Biochemist: Which surface of the target does the binder cover? The target is the bacterial large ribosomal subunit protein uL29, and the binder is a nanobody.

Target: MKMIEIRERTDEELRTLESQLQEDLYRMRVQKATNQLENTATLKTLKRDLARVKTIQAAREKGVEESRKATR

Starting nanobody: QVQLVESGGGLVQAGGSLRLSCAASGFTGSIVLMAWYRQAPGKEREWVAAISANTGIARYADSVKGRFTISRDNAKNTVYLQMNSLKPEDTAVYYCNVLAYDRSGDLESYWGQGTQVTVSA

This is the structural model for those sequences.
């Protein structure tokens, strides 16, 4: 996935997306621990995308990237 | 093919209510985030609300908090926007946006065609 799709999201959208990816990652880790995970590539993808979201959130907190708001 | 179909727009007096719907179909991977955006004439498109597909956590732009409610019908892959206490400032074309994984495992963004909401004073 391209970083631009994540970079265009508002700060609030990124928080919502983070919540979703964390939940999906948790579910996949449980499936792996119980030998029920059929597709380990999905686990890698979720980890990558969550890391990308957090990188952008951290950059916005430090002022390296502009915050994105729905309205002014 | 992925299709997003918005409906429920219209003309309403200030203080009134409308409920928008976005029916999503044709997705090959998991839907991650569903959102509403709006664009008024001569203005930039702005985010209104989003809901997480699995957790149901919803977030709102400050301008609509307390007036709008986003919800999802998991059985129908449909997202709703209940708009109450409408103001003339809410006049815009409202767009459904869905973030979902495609067949290759890439996270992709999909847009509907929009539905017009007009709030008269």
């Amino acid at each position: 996935m391209k970083m631009i799709e994540i970079r265009e999201r508002t700060d609030e959208e990124l928080r919502t997306l983070e919540s979703q990816l964390q939940e999906d990652l948790y579910r996949m880790r449980v499936q792996k621990a119980t030998n029920q995970l059929e597709n380990t590539a999905t686990l890698k993808t979720l980890k990558r995308d969550l890391a990308r979201v957090k990188t952008i959130q951290a950059a916005r907190e430090k002022g390296v990237e502009e915050s994105r708001k729905a309205t002014r | 093919q992925v299709q997003l179909v918005e409906s429920g727009g219209g003309l309403v007096q200030a203080g009134g209510s409308l409920r928008l719907s976005c029916a999503a179909s044709g997705f090959t991977g998991s839907i991650v985030l569903m959102a509403w955006y709006r664009q008024a004439p001569g203005k930039e498109r702005e985010w209104v609300a989003a809901i997480s597909a699995n957790t149901g956590i919803a977030r709102y732009a400050d301008s609509v908090k307390g007036r709008f409610t986003i919800s999802r019908d998991n059985a129908k892959n449909t997202v709703y926007l209940q708009m109450n206490s409408l103001k003339p400032e809410d006049t815009a074309v409202y767009y459904c946006n869905v973030l979902a994984y495609d067949r290759s495992g890439d996270l992709e963004s999909y847009w509907g065609q929009g539905t017009q909401v007009t709030v008269s004073a």

Structural biologist: A mostly helical face rich in charged and polar side chains, plus nearby loops. Every structure and binding effect here comes from computation, not measurement. Numbering runs sequentially along each chain, without an antibody scheme. Changed residues belong to the nanobody, and the partners they touch belong to the target.

Biochemist: What does p.Val32Leu do in CDR1?

Structural biologist: Val32 rests against Leu17 and Gln20. Computed binding goes up, making this the best design so far. Leucine keeps both partners, and its longer side chain probably fits them more snugly.

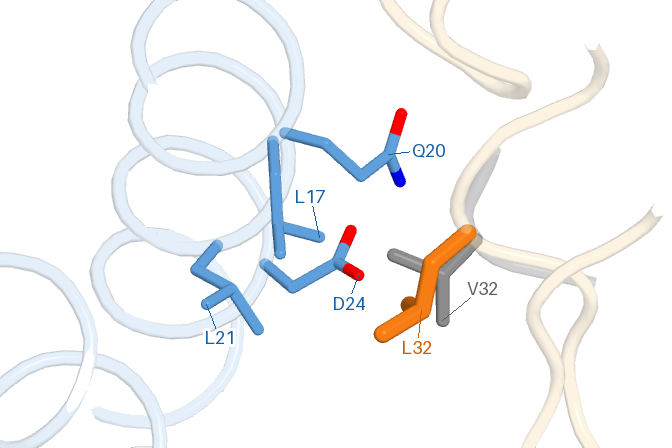
The p.Val32Leu change near target Leu17 and Gln20, with the old side chain gray, the new one orange and target residues blue. Throughout, dashed lines are the polar contacts of just the one model drawn; the text goes by what most predictions agree on, which may be fewer bonds.

Biochemist: And p.Leu32Arg/p.Asn54Glu/p.Thr55Ile on top of that?

Structural biologist: Leu32 has those same partners. In CDR2, Asn54 hydrogen-bonds to Gln20 and Asp24, and Thr55 touches Glu23. The design ranks better and is carried forward. Arg32 forms a salt bridge with Asp24, Glu54 forms one with Arg27 despite lying near Asp24, and Ile55 spreads over Ser19, Gln20 and Glu23. Charge pairing and broader packing could both contribute.

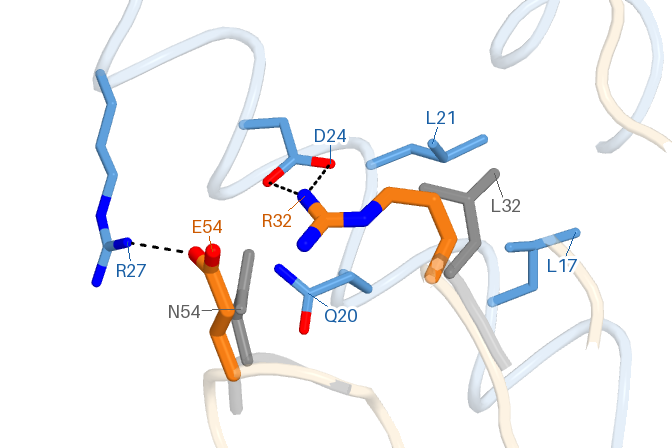
The p.Leu32Arg/p.Asn54Glu changes beside target Gln20, Asp24 and Arg27.

Biochemist: What about p.Arg32Gln/p.Leu99Glu?

Structural biologist: Arg32 pairs with Asp24, while Leu99 in CDR3 lies against Leu17. There is a large predicted loss, with no reliable binding pose. Removing a salt bridge or putting charge beside a leucine could be responsible.

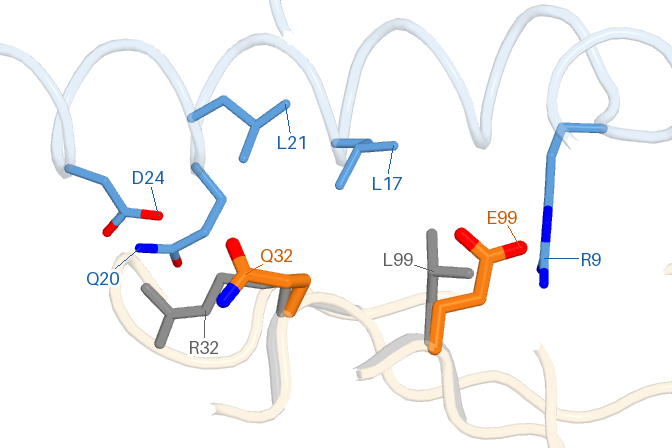
The p.Arg32Gln/p.Leu99Glu changes, overlaid on the earlier pose, near target Leu17 and Asp24.

Biochemist: And p.Leu99Tyr alone?

Structural biologist: That also replaces the leucine against Leu17. Computed binding drops sharply, and the nanobody cannot be placed with confidence. This spot seems to suit a moderate-sized aliphatic side chain.

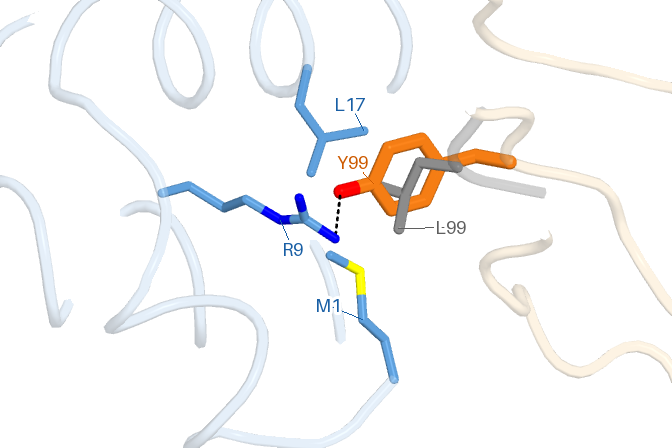
The p.Leu99Tyr change near target Met1, Arg9 and Leu17.

Biochemist: How does p.Arg32Ile/p.Arg59Ser/p.Ser109Ala fare?

Structural biologist: Arg32 and Arg59 make salt bridges with Asp24 and Glu12 respectively, and Ser109 hydrogen-bonds to Arg9. The design ranks worse. Ile32 touches Gln20 and Leu21, Ser59 retains only a hydrogen bond to Thr16, and Ala109 makes little contact. The lost polar links plausibly cost more than the packing returns.

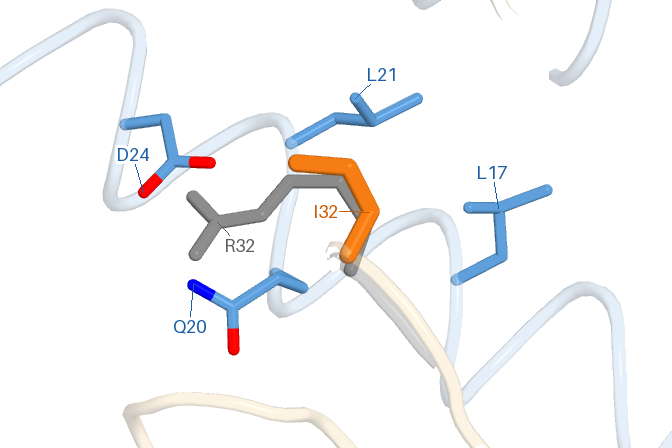
The p.Arg32Ile change among target Gln20, Leu21 and Asp24.

Biochemist: What happens with p.Ile31Lys/p.Ser52Ala?

Structural biologist: Ile31 has no consistent partner, and Ser52 sits against Gln20. The modelled interface improves, so both changes stay. Lys31 remains unengaged and Ala52 still touches Gln20. Nanobody Glu54 now packs there too, leaving both Asp24 and Arg27. These contacts do not clearly explain the gain.

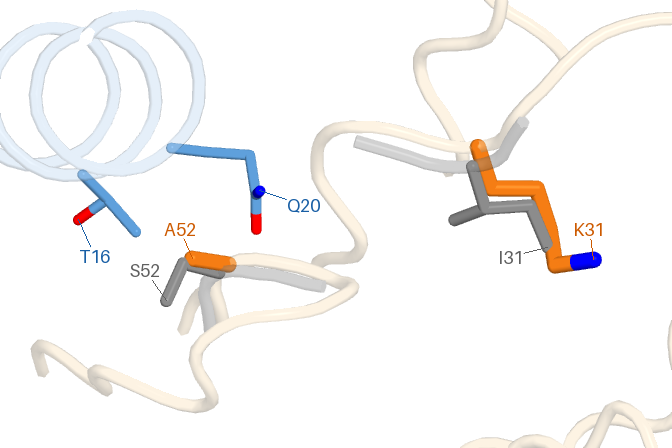
The p.Ile31Lys/p.Ser52Ala changes, with target Thr16 and Gln20.

Biochemist: And p.Ala50Ser?

Structural biologist: Ala50 only grazes Glu13 and Thr16. The change is predicted to weaken binding. Serine gains a hydrogen bond to Glu13, but nanobody Leu33 loses its packing there. The new bond may not repay the cost of stripping water from the hydroxyl.

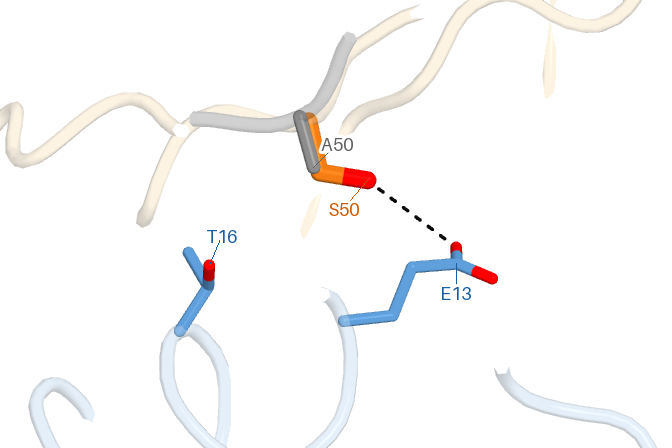
The p.Ala50Ser change beside target Glu13 and Thr16.

Biochemist: What does p.Asp106His do?

Structural biologist: Asp106 has no steady partner at this stage. Computed binding is essentially unchanged, and the aspartate stays. Histidine merely brushes Met1, apparently too lightly to matter.

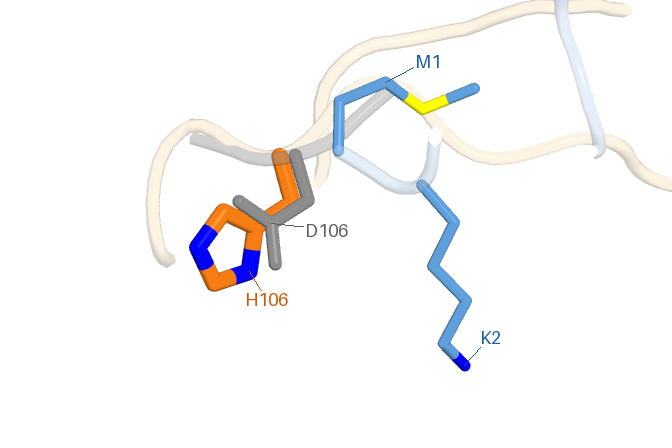
The p.Asp106His change near target Met1 and Lys2.

Biochemist: How about p.Leu33Tyr/p.Asp106Lys/p.Ser109Asp?

Structural biologist: Leu33 covers Glu13, Thr16 and Leu17, Asp106 is unengaged, and Ser109 bonds to Arg9. The design ranks far worse and yields no dependable pose. Burying a tyrosine hydroxyl or bringing aspartate near the target's Glu5 might hurt, but neither is tested alone.

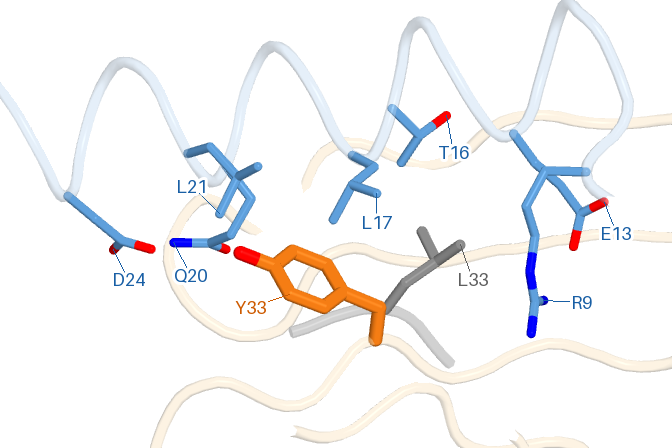
The p.Leu33Tyr change, overlaid on the earlier pose, near target Glu13, Thr16 and Leu17.

Biochemist: And p.Ala52Val?

Structural biologist: Ala52 nestles against Gln20. The modelled interface deteriorates severely, leaving the pose uncertain. There is probably too little room for a branched side chain.

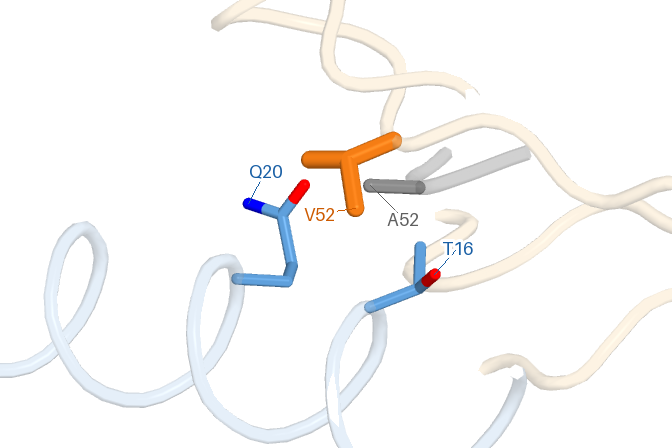
The p.Ala52Val change beside target Thr16 and Gln20.

Biochemist: What about its neighbour, with p.Ile51Val?

Structural biologist: Ile51 scarcely reaches Thr16. The ranking holds about level, so isoleucine is retained. Valine makes the same faint contact, suggesting that the removed methyl group does little at the interface.

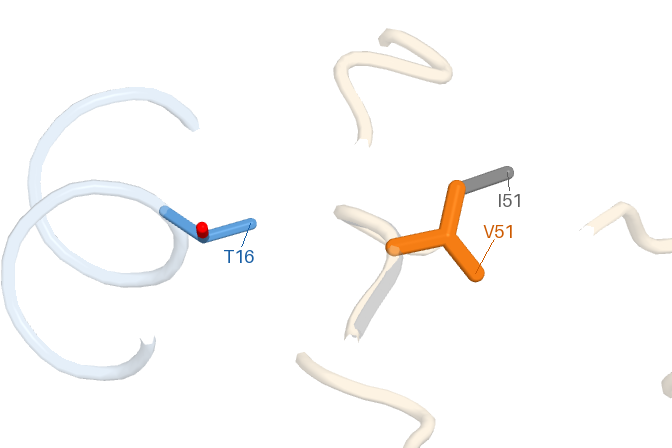
The p.Ile51Val change near target Thr16.

Biochemist: What comes of p.Asp106Tyr/p.Leu107Asn?

Structural biologist: Asp106 lacks a stable contact, and Leu107 skims Lys2, Glu5 and Asp49. The pair is predicted to weaken binding greatly, and no convincing pose emerges. Such light contacts do not explain that, though CDR3 might change shape.

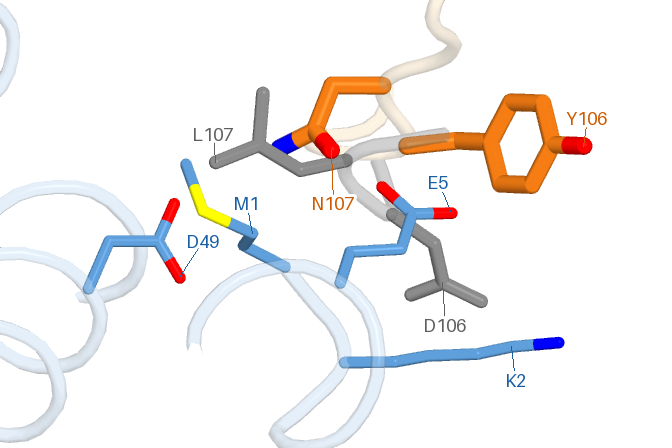
The p.Asp106Tyr/p.Leu107Asn changes near target Lys2, Glu5 and Asp49.

Biochemist: And p.Arg32Thr/p.Glu54His?

Structural biologist: Both old residues touch Gln20, and Arg32 also pairs with Asp24. Computed binding hardly moves, and neither change is kept. Thr32 makes only glancing contacts, while His54 preserves the packing and backbone hydrogen bond to Gln20. The Asp24 salt bridge therefore looks dispensable, at least in this combination.

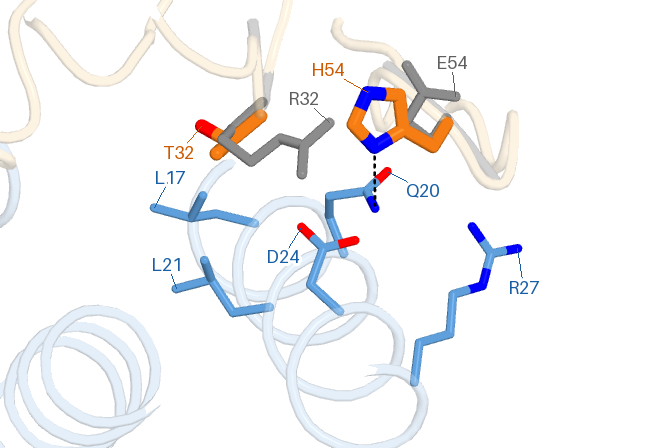
The p.Arg32Thr/p.Glu54His changes around target Gln20, Asp24 and Arg27.

Biochemist: How does p.Tyr101Phe/p.Asp106Lys compare?

Structural biologist: Tyr101 lies against Thr45 and hydrogen-bonds to Asp49, while Asp106 is free. The result is a predicted loss. Phe101 shifts to Thr42, and Lys106 just reaches Thr45. The missing hydrogen bond or the charge reversal could matter, but their effects cannot be separated.

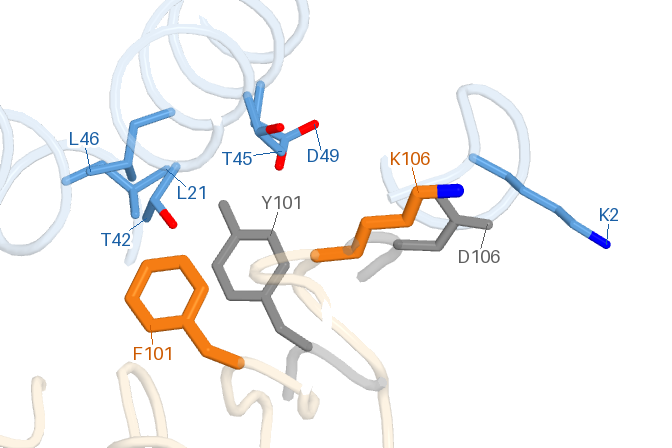
The p.Tyr101Phe/p.Asp106Lys changes near target Thr42, Thr45 and Asp49.

Biochemist: What about p.Ala52Ser/p.Gly105Pro?

Structural biologist: Ala52 touches Gln20, and the backbone of Gly105 hydrogen-bonds to Arg48. Computed binding goes down steeply. Ser52 adds a hydrogen bond to Gln20, but Pro105 has no lasting contact. Earlier designs accommodate Ser52, so I suspect proline's rigidity, although the reversion may contribute.

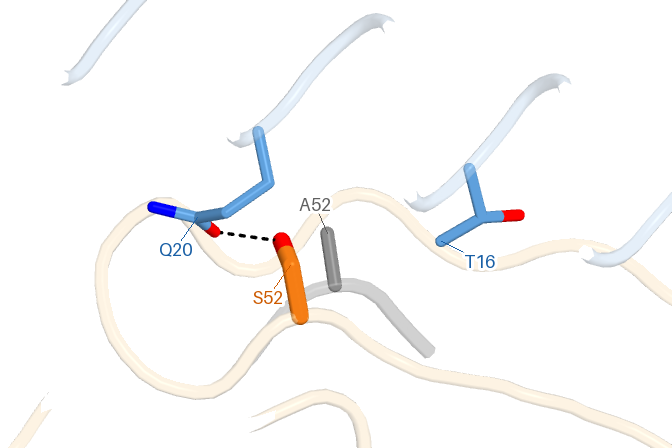
The p.Ala52Ser change beside target Thr16 and Gln20.

Biochemist: And p.Arg32Glu/p.Ala50Glu?

Structural biologist: Arg32 pairs with Asp24, and Ala50 sits at the edge of Glu13 and Thr16. This ranks much worse, without a credible pose. Each glutamate would face an acidic target residue, so repulsion is a likely cause.

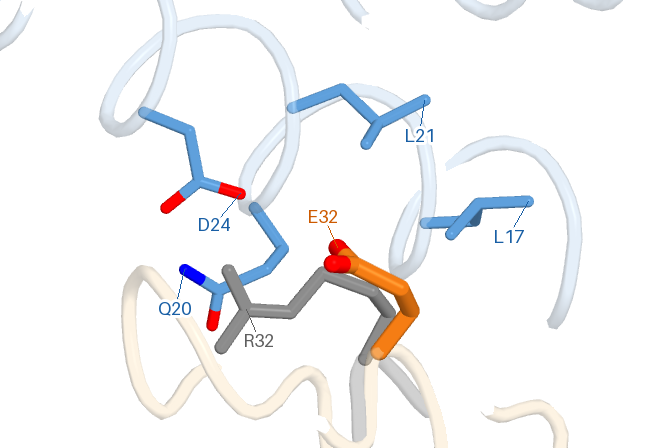
The p.Arg32Glu change, overlaid on the earlier pose, near target Gln20 and Asp24.

Biochemist: What does p.Leu33Phe/p.Tyr101Met do?

Structural biologist: Leu33 contacts Glu13, Thr16 and Leu17, and Tyr101 contacts Thr45 and Asp49. There is a predicted gain, giving a new best design so far. Phe33 keeps the same partners, and Met101 lightly touches Met28 and Thr42. Nanobody Ala50 now packs against Thr16, and Glu54 regains its salt bridge with Arg27. The ring may fill its site better without tyrosine's hydroxyl, though either change could be responsible. The Asp49 hydrogen bond appears optional.

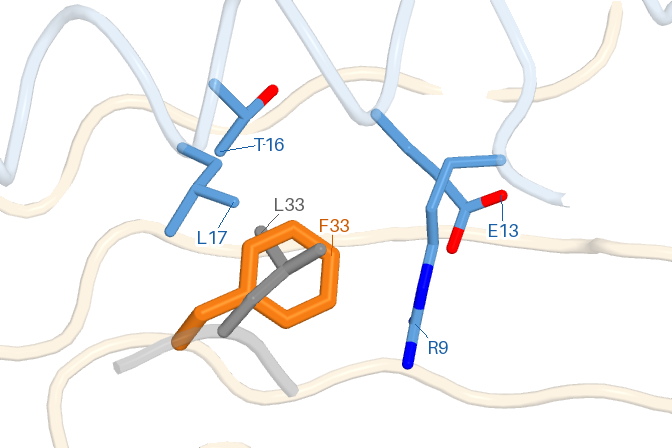
The p.Leu33Phe change against target Glu13, Thr16 and Leu17.

Biochemist: And p.Ile55Asp/p.Arg59Thr?

Structural biologist: Ile55 covers Ser19, Gln20 and Glu23, while Arg59 pairs with Glu12 and hydrogen-bonds to Thr16. The modelled interface deteriorates badly, and no pose is trustworthy. Aspartate would put negative charge near Glu23, and threonine cannot make the salt bridge, so both are plausible culprits.

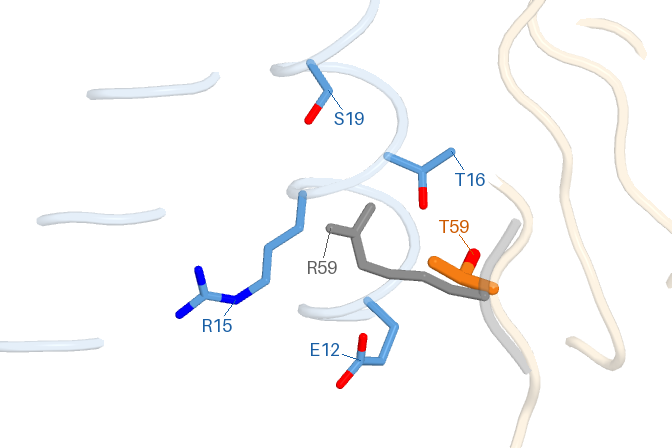
The p.Arg59Thr change, overlaid on the earlier pose, near target Glu12, Arg15 and Thr16.

Biochemist: Which design is best overall?

Structural biologist: The one carrying p.Ile31Lys/p.Val32Arg/p.Leu33Phe/p.Ser52Ala/p.Asn54Glu/p.Thr55Ile/p.Tyr101Met. It ranks far better than the start, and its predicted interface is confident.

Final nanobody: QVQLVESGGGLVQAGGSLRLSCAASGFTGSKRFMAWYRQAPGKEREWVAAIAAEIGIARYADSVKGRFTISRDNAKNTVYLQMNSLKPEDTAVYYCNVLAMDRSGDLESYWGQGTQVTVSA

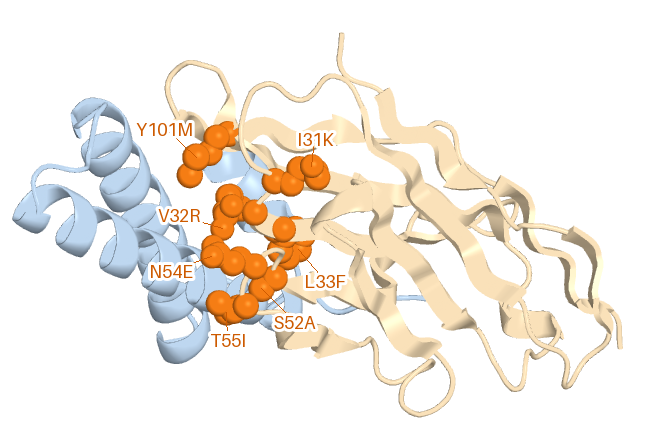
The whole final complex, with the target pale blue, the nanobody pale orange and side chains that differ from the start as orange spheres.

Biochemist: So what does this target want from a binder?

Structural biologist: The predictions favor nonpolar packing along the target helix from Glu13 to Glu23, supplied by nanobody Phe33, Ile55 and Leu99, with small alanines at 50 and 52. Framework Tyr37 and Trp47 also hold Glu13, and Asn97 and Ser109 hydrogen-bond to Arg9, though none is tested alone. Around that core they favor complementary charges: Arg59 with Glu12 and, more replaceably, Arg32 with Asp24 and Glu54 with Arg27.

Single changes argue against serine at 50, valine at 52 and tyrosine at 99. Combined changes suggest, less firmly, avoiding acids at 32, 50, 55 and 99, shortening Arg59, or disturbing Gly105 and Leu107 in CDR3.